# Refining a minibinder against S-adenosylmethionine tRNA ribosyltransferase

The starting design is an 86-residue minibinder that rests its first and fourth helices against its target, S-adenosylmethionine tRNA ribosyltransferase from Burkholderiales.

Target sequence: MTVSDLDIEHCMLDLLGRRAASASICPSDVARALAGDEDAWRALMPPVRRVAARLAREGSVLISQRDAVLHPDAVGRGPIRLRRGPKFSAPGDRHQGP

Starting binder: SENLELAKLFLRRMGDVIYSGELIGDFKFKAKATYWKKQIEKALKKGENPKPLMYKALKIVKKIVKKNPEFSALYEEMLEYAKRMQ

Predicted starting complex, target first:
Amino acid sequence: MTVSDLDIEHCMLDLLGRRAASASICPSDVARALAGDEDAWRALMPPVRRVAARLAREGSVLISQRDAVLHPDAVGRGPIRLRRGPKFSAPGDRHQGP
Amino acid sequence: SENLELAKLFLRRMGDVIYSGELIGDFKFKAKATYWKKQIEKALKKGENPKPLMYKALKIVKKIVKKNPEFSALYEEMLEYAKRMQ
């Protein structure tokens, strides 16, 4: 897999930045955007959920389930929603070279 | 067409509930939902209106919501797409 955690982070923040501030996305929306193939996105779901948890700990993203915002360590295995957190900033403010 | 776009959105969320069903270990749900996802895909390839098949799929998804309320947002979104289909 050539998709890095940094690629996932940038894609996740970009998708959230393109939506209204109160809107949410599914983790699969990130996985699909990165995979480019409907048959390939499932393999990206574990690292996407892991990156979401990290960004939630940092405050950039909020994770919700059953209409409640969850602590990233308390998220169950079922469907979750991702939205902007209090420290959210759009990608592209920093560039990390090759 | 609007019907085609609604069906595509419905199918994406079917993929989501199938994935989450696997994640929680409900393989009976995974198998049933996968079957109906494929039937909808076949109907679209034939140019047929998939709305009746979408409602059959919704019956299966409604059952997992009863035991797993966290699926309700996906179910409601899928129901809305089916209702909007002509």

Binder helix 1 crosses an arginine-rich, largely helical surface. Its Asp16 hydrogen-bonds to target Ser28 and forms a salt bridge with target Arg32, which also lies near the like charges of binder Arg12 and Arg13. Binder Arg13 pairs with target Asp29, and binder Glu22 with target Arg42. Binder Tyr19 lies against the target's Trp41, Arg42 and Met45.

The rest of the site consists mainly of loops. Binder Ser20, Glu70, Phe71 and Leu74 surround target Pro79, while binder Leu23 and Ile24 meet target Arg77. Glu70 also reaches the target's Gln65 and Arg66.

All structures and binding outcomes here are computer predictions, not measurements. Each round makes a replacement in the template, meaning the best binder so far, and is judged against it.

## Round 1: Tyr19Lys

Tyr19Lys, in helix 1, is predicted to be strongly deleterious. The tyrosine ring covers target Trp41, Arg42 and Met45, whereas the lysine variant cannot be placed reliably on the target. Lysine probably fails because it lacks a broad aromatic face and brings positive charge toward Arg42.

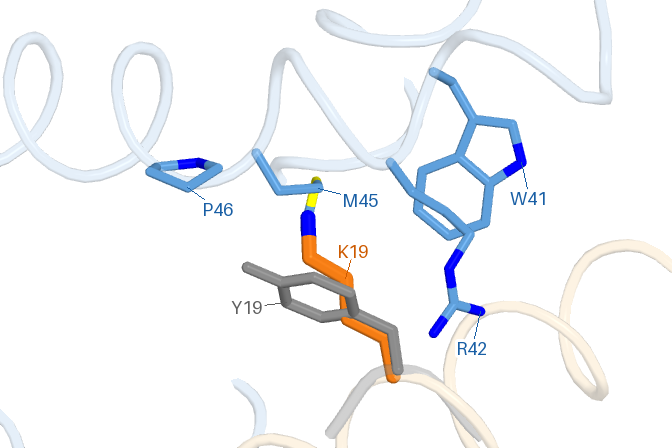
Tyr19Lys is overlaid on the template's pose, with the old side chain gray, the new one orange, and target Trp41, Arg42, Met45 and Pro46 blue. Here and below, any dashes link polar atoms that lie close in one sampled model; the description keeps to bonds found in a majority of the models.

## Round 2: Ala73Phe

In helix 4, Ala73Phe is predicted to be beneficial and enters the template. Alanine has no lasting contact with the target, but phenylalanine reaches its Cys26, Pro79 and Arg81. The newly covered surface appears to outweigh the loss of the salt bridge between binder Glu70 and target Arg66.

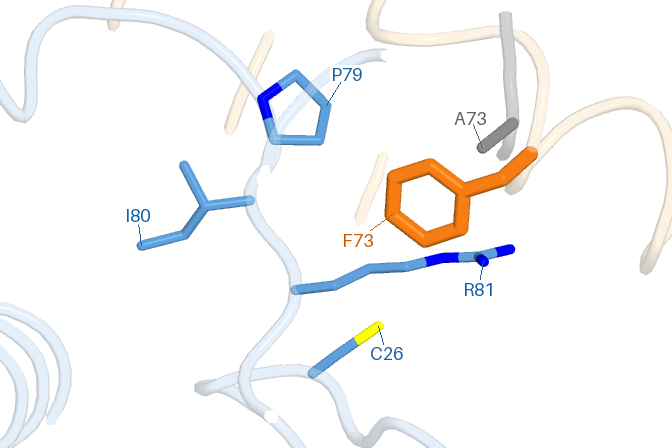
Ala73Phe is shown with target Cys26, Pro79, Ile80 and Arg81.

## Round 3: Asp16Gln

The prediction for Asp16Gln is strongly deleterious. Aspartate links helix 1 to target Ser28 and Arg32, and with glutamine no dependable binding arrangement emerges. A longer, neutral amide can still hydrogen-bond but cannot form the salt bridge, so both charge and reach may matter.

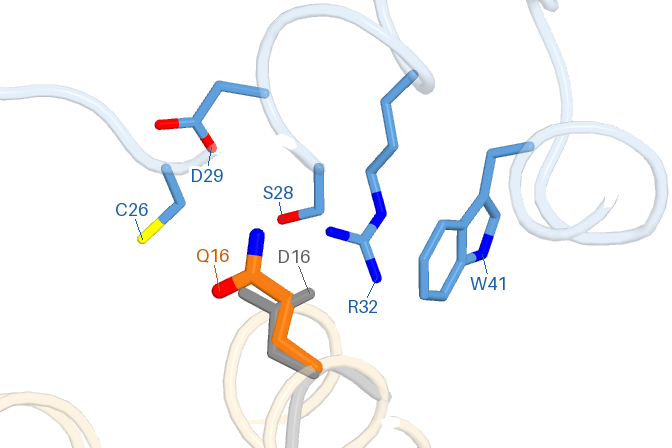
Asp16Gln is overlaid on the template's pose beside target Cys26, Ser28, Asp29, Arg32 and Trp41.

## Round 4: Phe71Met

Phe71Met is predicted to be deleterious. Both side chains touch target Pro79 from helix 4, but in the variant binder Ile24 loses contact with target Arg77. A rigid ring may brace this part of the interface better than flexible methionine does.

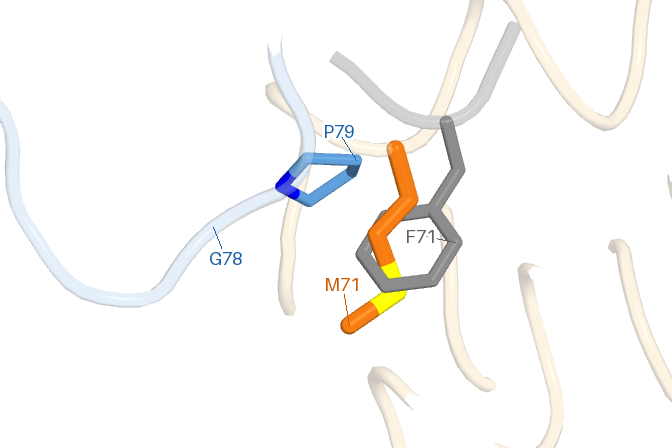
Phe71Met appears beside target Gly78 and Pro79.

## Round 5: Arg12Tyr

A beneficial effect is predicted for Arg12Tyr, which is carried forward alongside Phe73. In the outgoing template, this helix 1 arginine forms a salt bridge with target Asp29 but sits close to positively charged target Arg32. Tyrosine hydrogen-bonds to Asp29 instead, and keeps both the packing and the backbone hydrogen bond with Arg32. The gain plausibly comes from easing repulsion while retaining the same partners.

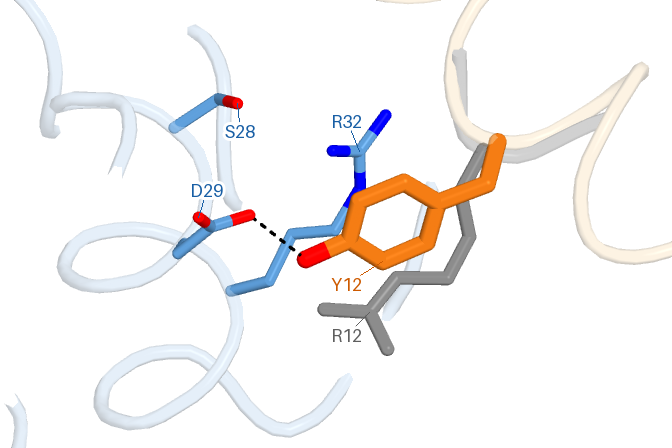
Arg12Tyr is drawn with target Ser28, Asp29 and Arg32.

## Round 6: Arg13Gln

At the next position, Arg13Gln is predicted to be deleterious. This arginine also pairs with target Asp29 near target Arg32, but glutamine makes no persistent contact. Packing is lost in helix 4 too, between binder Pro69 and target Arg66 and between binder Phe73 and target Cys26. Here the salt bridge seems worth the nearby repulsion.

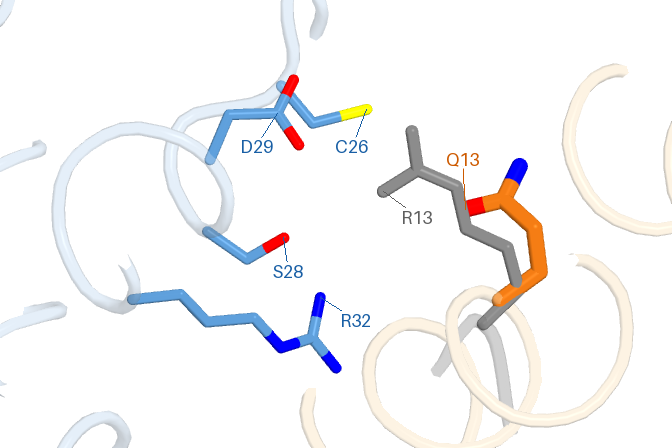
Arg13Gln is shown with target Cys26, Ser28, Asp29 and Arg32.

## Round 7: Arg13Met

Arg13Met is predicted to be severely deleterious. Methionine keeps much of arginine's length, yet gives up the salt bridge to target Asp29 and finds no stable partner. This again suggests that the charge matters, although the contacts do not explain why methionine fares worse than glutamine.

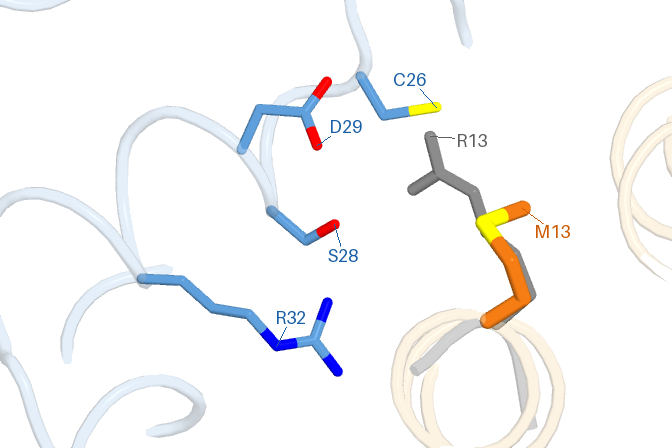
Target Cys26, Ser28, Asp29 and Arg32 are drawn around Arg13Met.

## Round 8: Tyr12Trp

The prediction for Tyr12Trp is deleterious. Tryptophan preserves the packing and backbone hydrogen bond with target Arg32, but drops the hydrogen bond to target Asp29. Tyrosine's hydroxyl therefore seems to supply something that a larger ring cannot.

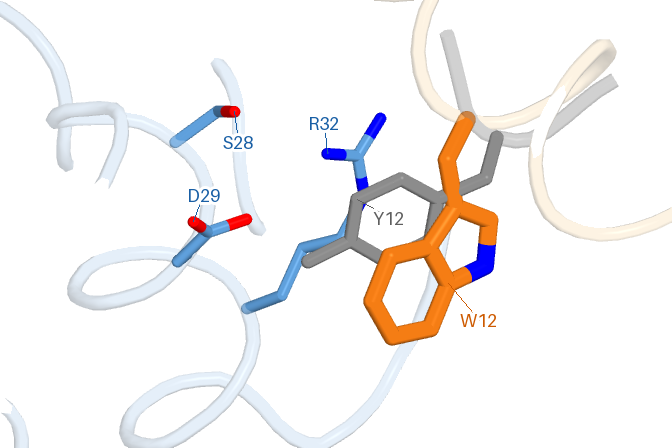
Tyr12Trp appears with target Ser28, Asp29 and Arg32.

## Round 9: Ser20Leu

A strongly deleterious effect is predicted for Ser20Leu. The small helix 1 serine sits directly against target Pro79, and the leucine variant has no well-defined position on the target. There is probably too little room here for a bulky, branched side chain.

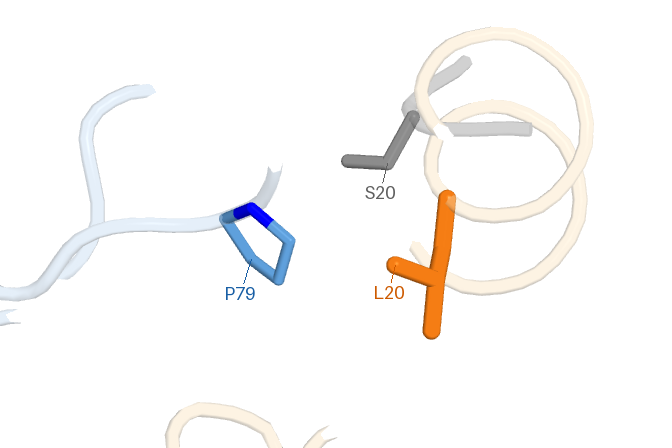
Ser20Leu is shown next to target Pro79.

## Round 10: Glu70Trp

Glu70Trp, in helix 4, is predicted to be highly deleterious. The template's glutamate rests against target Gln65, Gly78 and Pro79. Tryptophan contacts Gln65, Arg77 and Gly78 and adds a hydrogen bond to Gln65, but leaves Pro79. Its new interactions apparently cannot make up for losing the proline contact and a negative charge among the target's arginines.

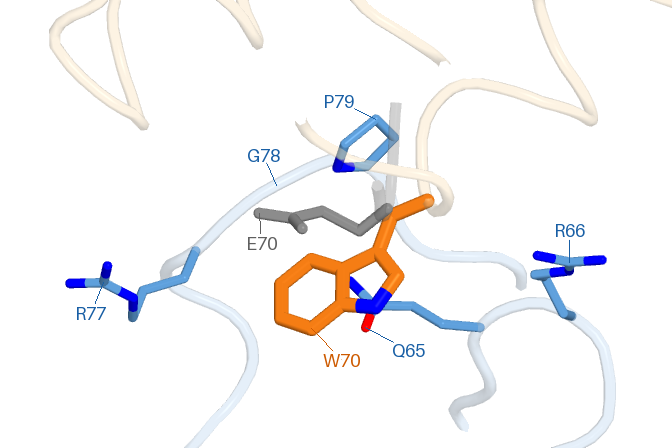
Glu70Trp is drawn with target Gln65, Arg66, Arg77, Gly78 and Pro79.

## Round 11: Phe71Val

Phe71Val is predicted to be strongly deleterious. With the ring that meets target Pro79 gone, the binder has no reliably modelled placement. Valine is short, and its β-branching suits helices poorly, which may explain why it costs more than methionine did.

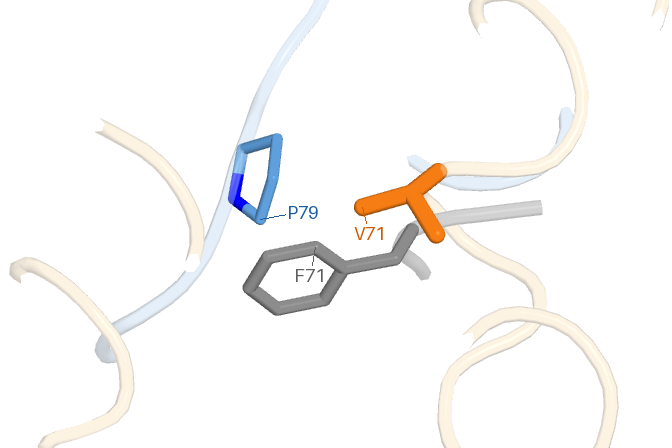
Phe71Val appears next to target Pro79.

## Round 12: Leu9Lys

Leu9Lys is predicted to be beneficial, so Lys9 joins Tyr12 and Phe73 in the template. Neither leucine nor lysine consistently touches the target from this helix 1 position. Binder Glu70 regains its salt bridge with target Arg66, so the benefit may be indirect, but the contacts do not reveal how it arises.

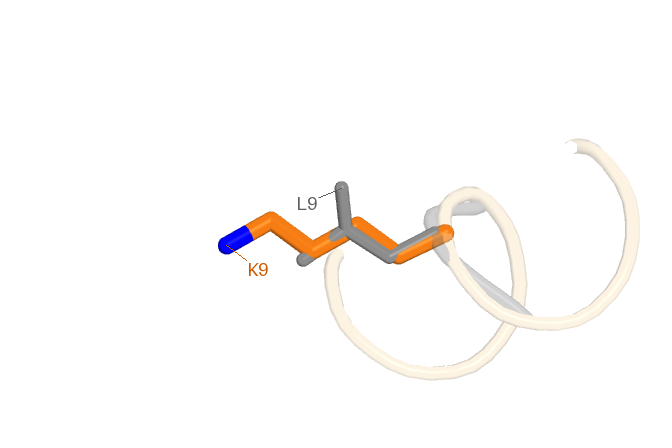
Leu9Lys is shown with no target residue near enough to draw.

## Round 13: Tyr12Arg

The reversal Tyr12Arg is predicted to be strongly deleterious. Arginine keeps the packing and backbone hydrogen bond with target Arg32, but the link to target Asp29 disappears, as does the salt bridge from binder Glu70 to target Arg66. With Lys9 and Arg13 nearby on the binder, another positive charge may be especially hard to accommodate.

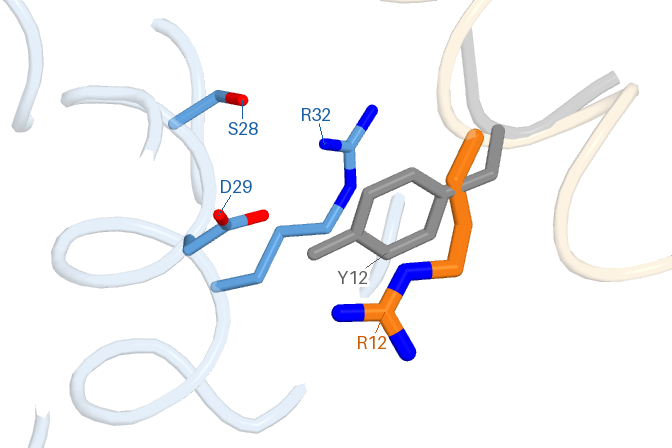
Tyr12Arg is drawn beside target Ser28, Asp29 and Arg32.

## Round 14: Gly15Asp

Gly15Asp is predicted to be neutral, and the template keeps glycine. From helix 1, glycine only grazes target Arg32, Trp41 and Arg42, and aspartate merely brushes Arg32 and Trp41. The added acid forms no salt bridge, which may be why it brings no gain despite the neighboring arginines.

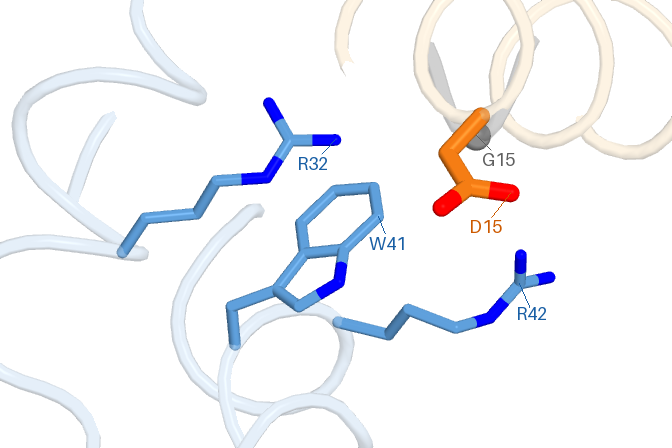
Gly15Asp appears with target Arg32, Trp41 and Arg42.

## Round 15: Phe73Leu

For Phe73Leu, the prediction is strongly deleterious. The ring's packing against target Cys26, Pro79 and Arg81 gives way to glancing contact with target Asp67 and Arg81. Binder Arg13 also ends up near the like charge of Arg81. Hydrophobicity alone seems insufficient without the ring's shape and reach.

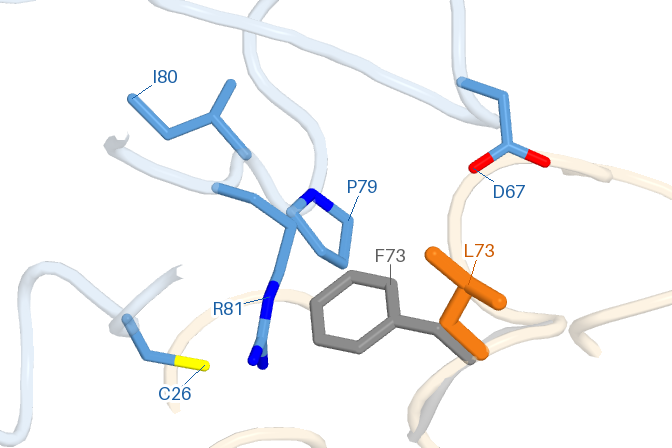
Phe73Leu is shown with target Cys26, Asp67, Pro79, Ile80 and Arg81.

## Round 16: Phe73Ala

Restoring the starting residue with Phe73Ala is predicted to be deleterious. The contacts with target Cys26, Pro79 and Arg81 vanish, mirroring round 2. The penalty is smaller than leucine's, perhaps because the alanine variant introduces no new repulsion with Arg81.

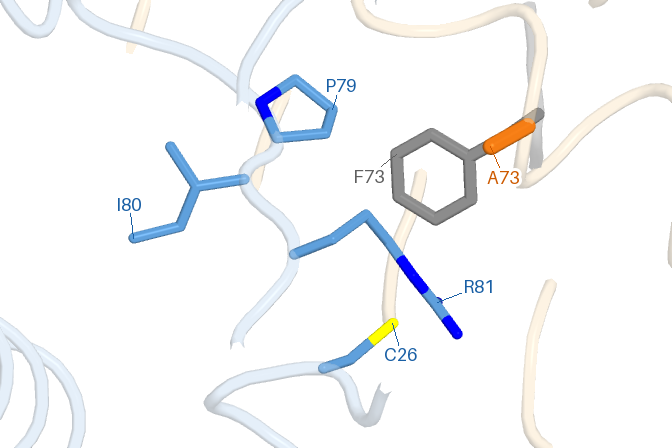
Target Cys26, Pro79, Ile80 and Arg81 are drawn around Phe73Ala.

## Round 17: Asp16Glu

Asp16Glu is predicted to be deleterious. Glutamate keeps the hydrogen bond to target Ser28 and lies against target Cys26 and Ser28, but loses the salt bridge with target Arg32. Its extra methylene probably puts the carboxylate out of position. It costs less than the similarly sized glutamine did, suggesting that the negative charge still helps.

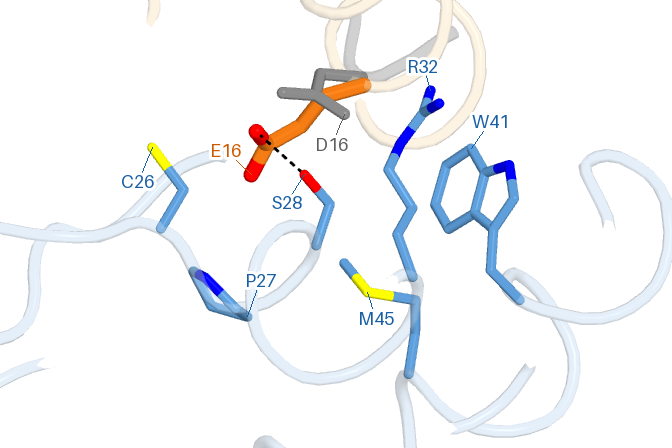
Asp16Glu is shown with target Cys26, Pro27, Ser28, Arg32, Trp41 and Met45.

## The final design

The best design is the template from round 12, Leu9Lys + Arg12Tyr + Ala73Phe. It is predicted to bind far better than the starting design, and its interface is modelled with confidence.

Final binder: SENLELAKKFLYRMGDVIYSGELIGDFKFKAKATYWKKQIEKALKKGENPKPLMYKALKIVKKIVKKNPEFSFLYEEMLEYAKRMQ

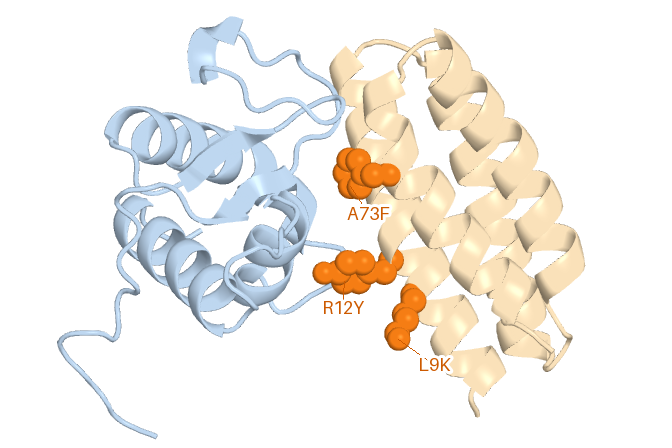
The whole final complex is shown with the target pale blue, the binder pale orange, and the side chains from Leu9Lys + Arg12Tyr + Ala73Phe as orange spheres.

## What this target wants from a binder

On binder helix 1, the predictions favor precisely placed polar groups facing target Ser28, Asp29 and Arg32: a short acid at position 16, arginine at 13, and tyrosine's uncharged, hydrogen-bonding ring at 12. They also favor tyrosine at 19 over target Trp41, Arg42 and Met45. Lysine at 9 is preferred to leucine, though it has no steady target partner.

Around target Pro79, the predictions favor a small serine at binder position 20, phenylalanine rings at 71 and 73, and glutamate at 70, within reach of target Arg66. Binder Leu23, Ile24, Pro69 and Leu74 also contact these loops, but no alternatives are tested there.

The predictions argue against positive charge at binder positions 12 and 19, against removing the charge at 13 or 16, and against lengthening the acid at 16. They likewise disfavor tryptophan in place of tyrosine at 12, added bulk at 20 or 70, and smaller, nonaromatic side chains at 71 or 73.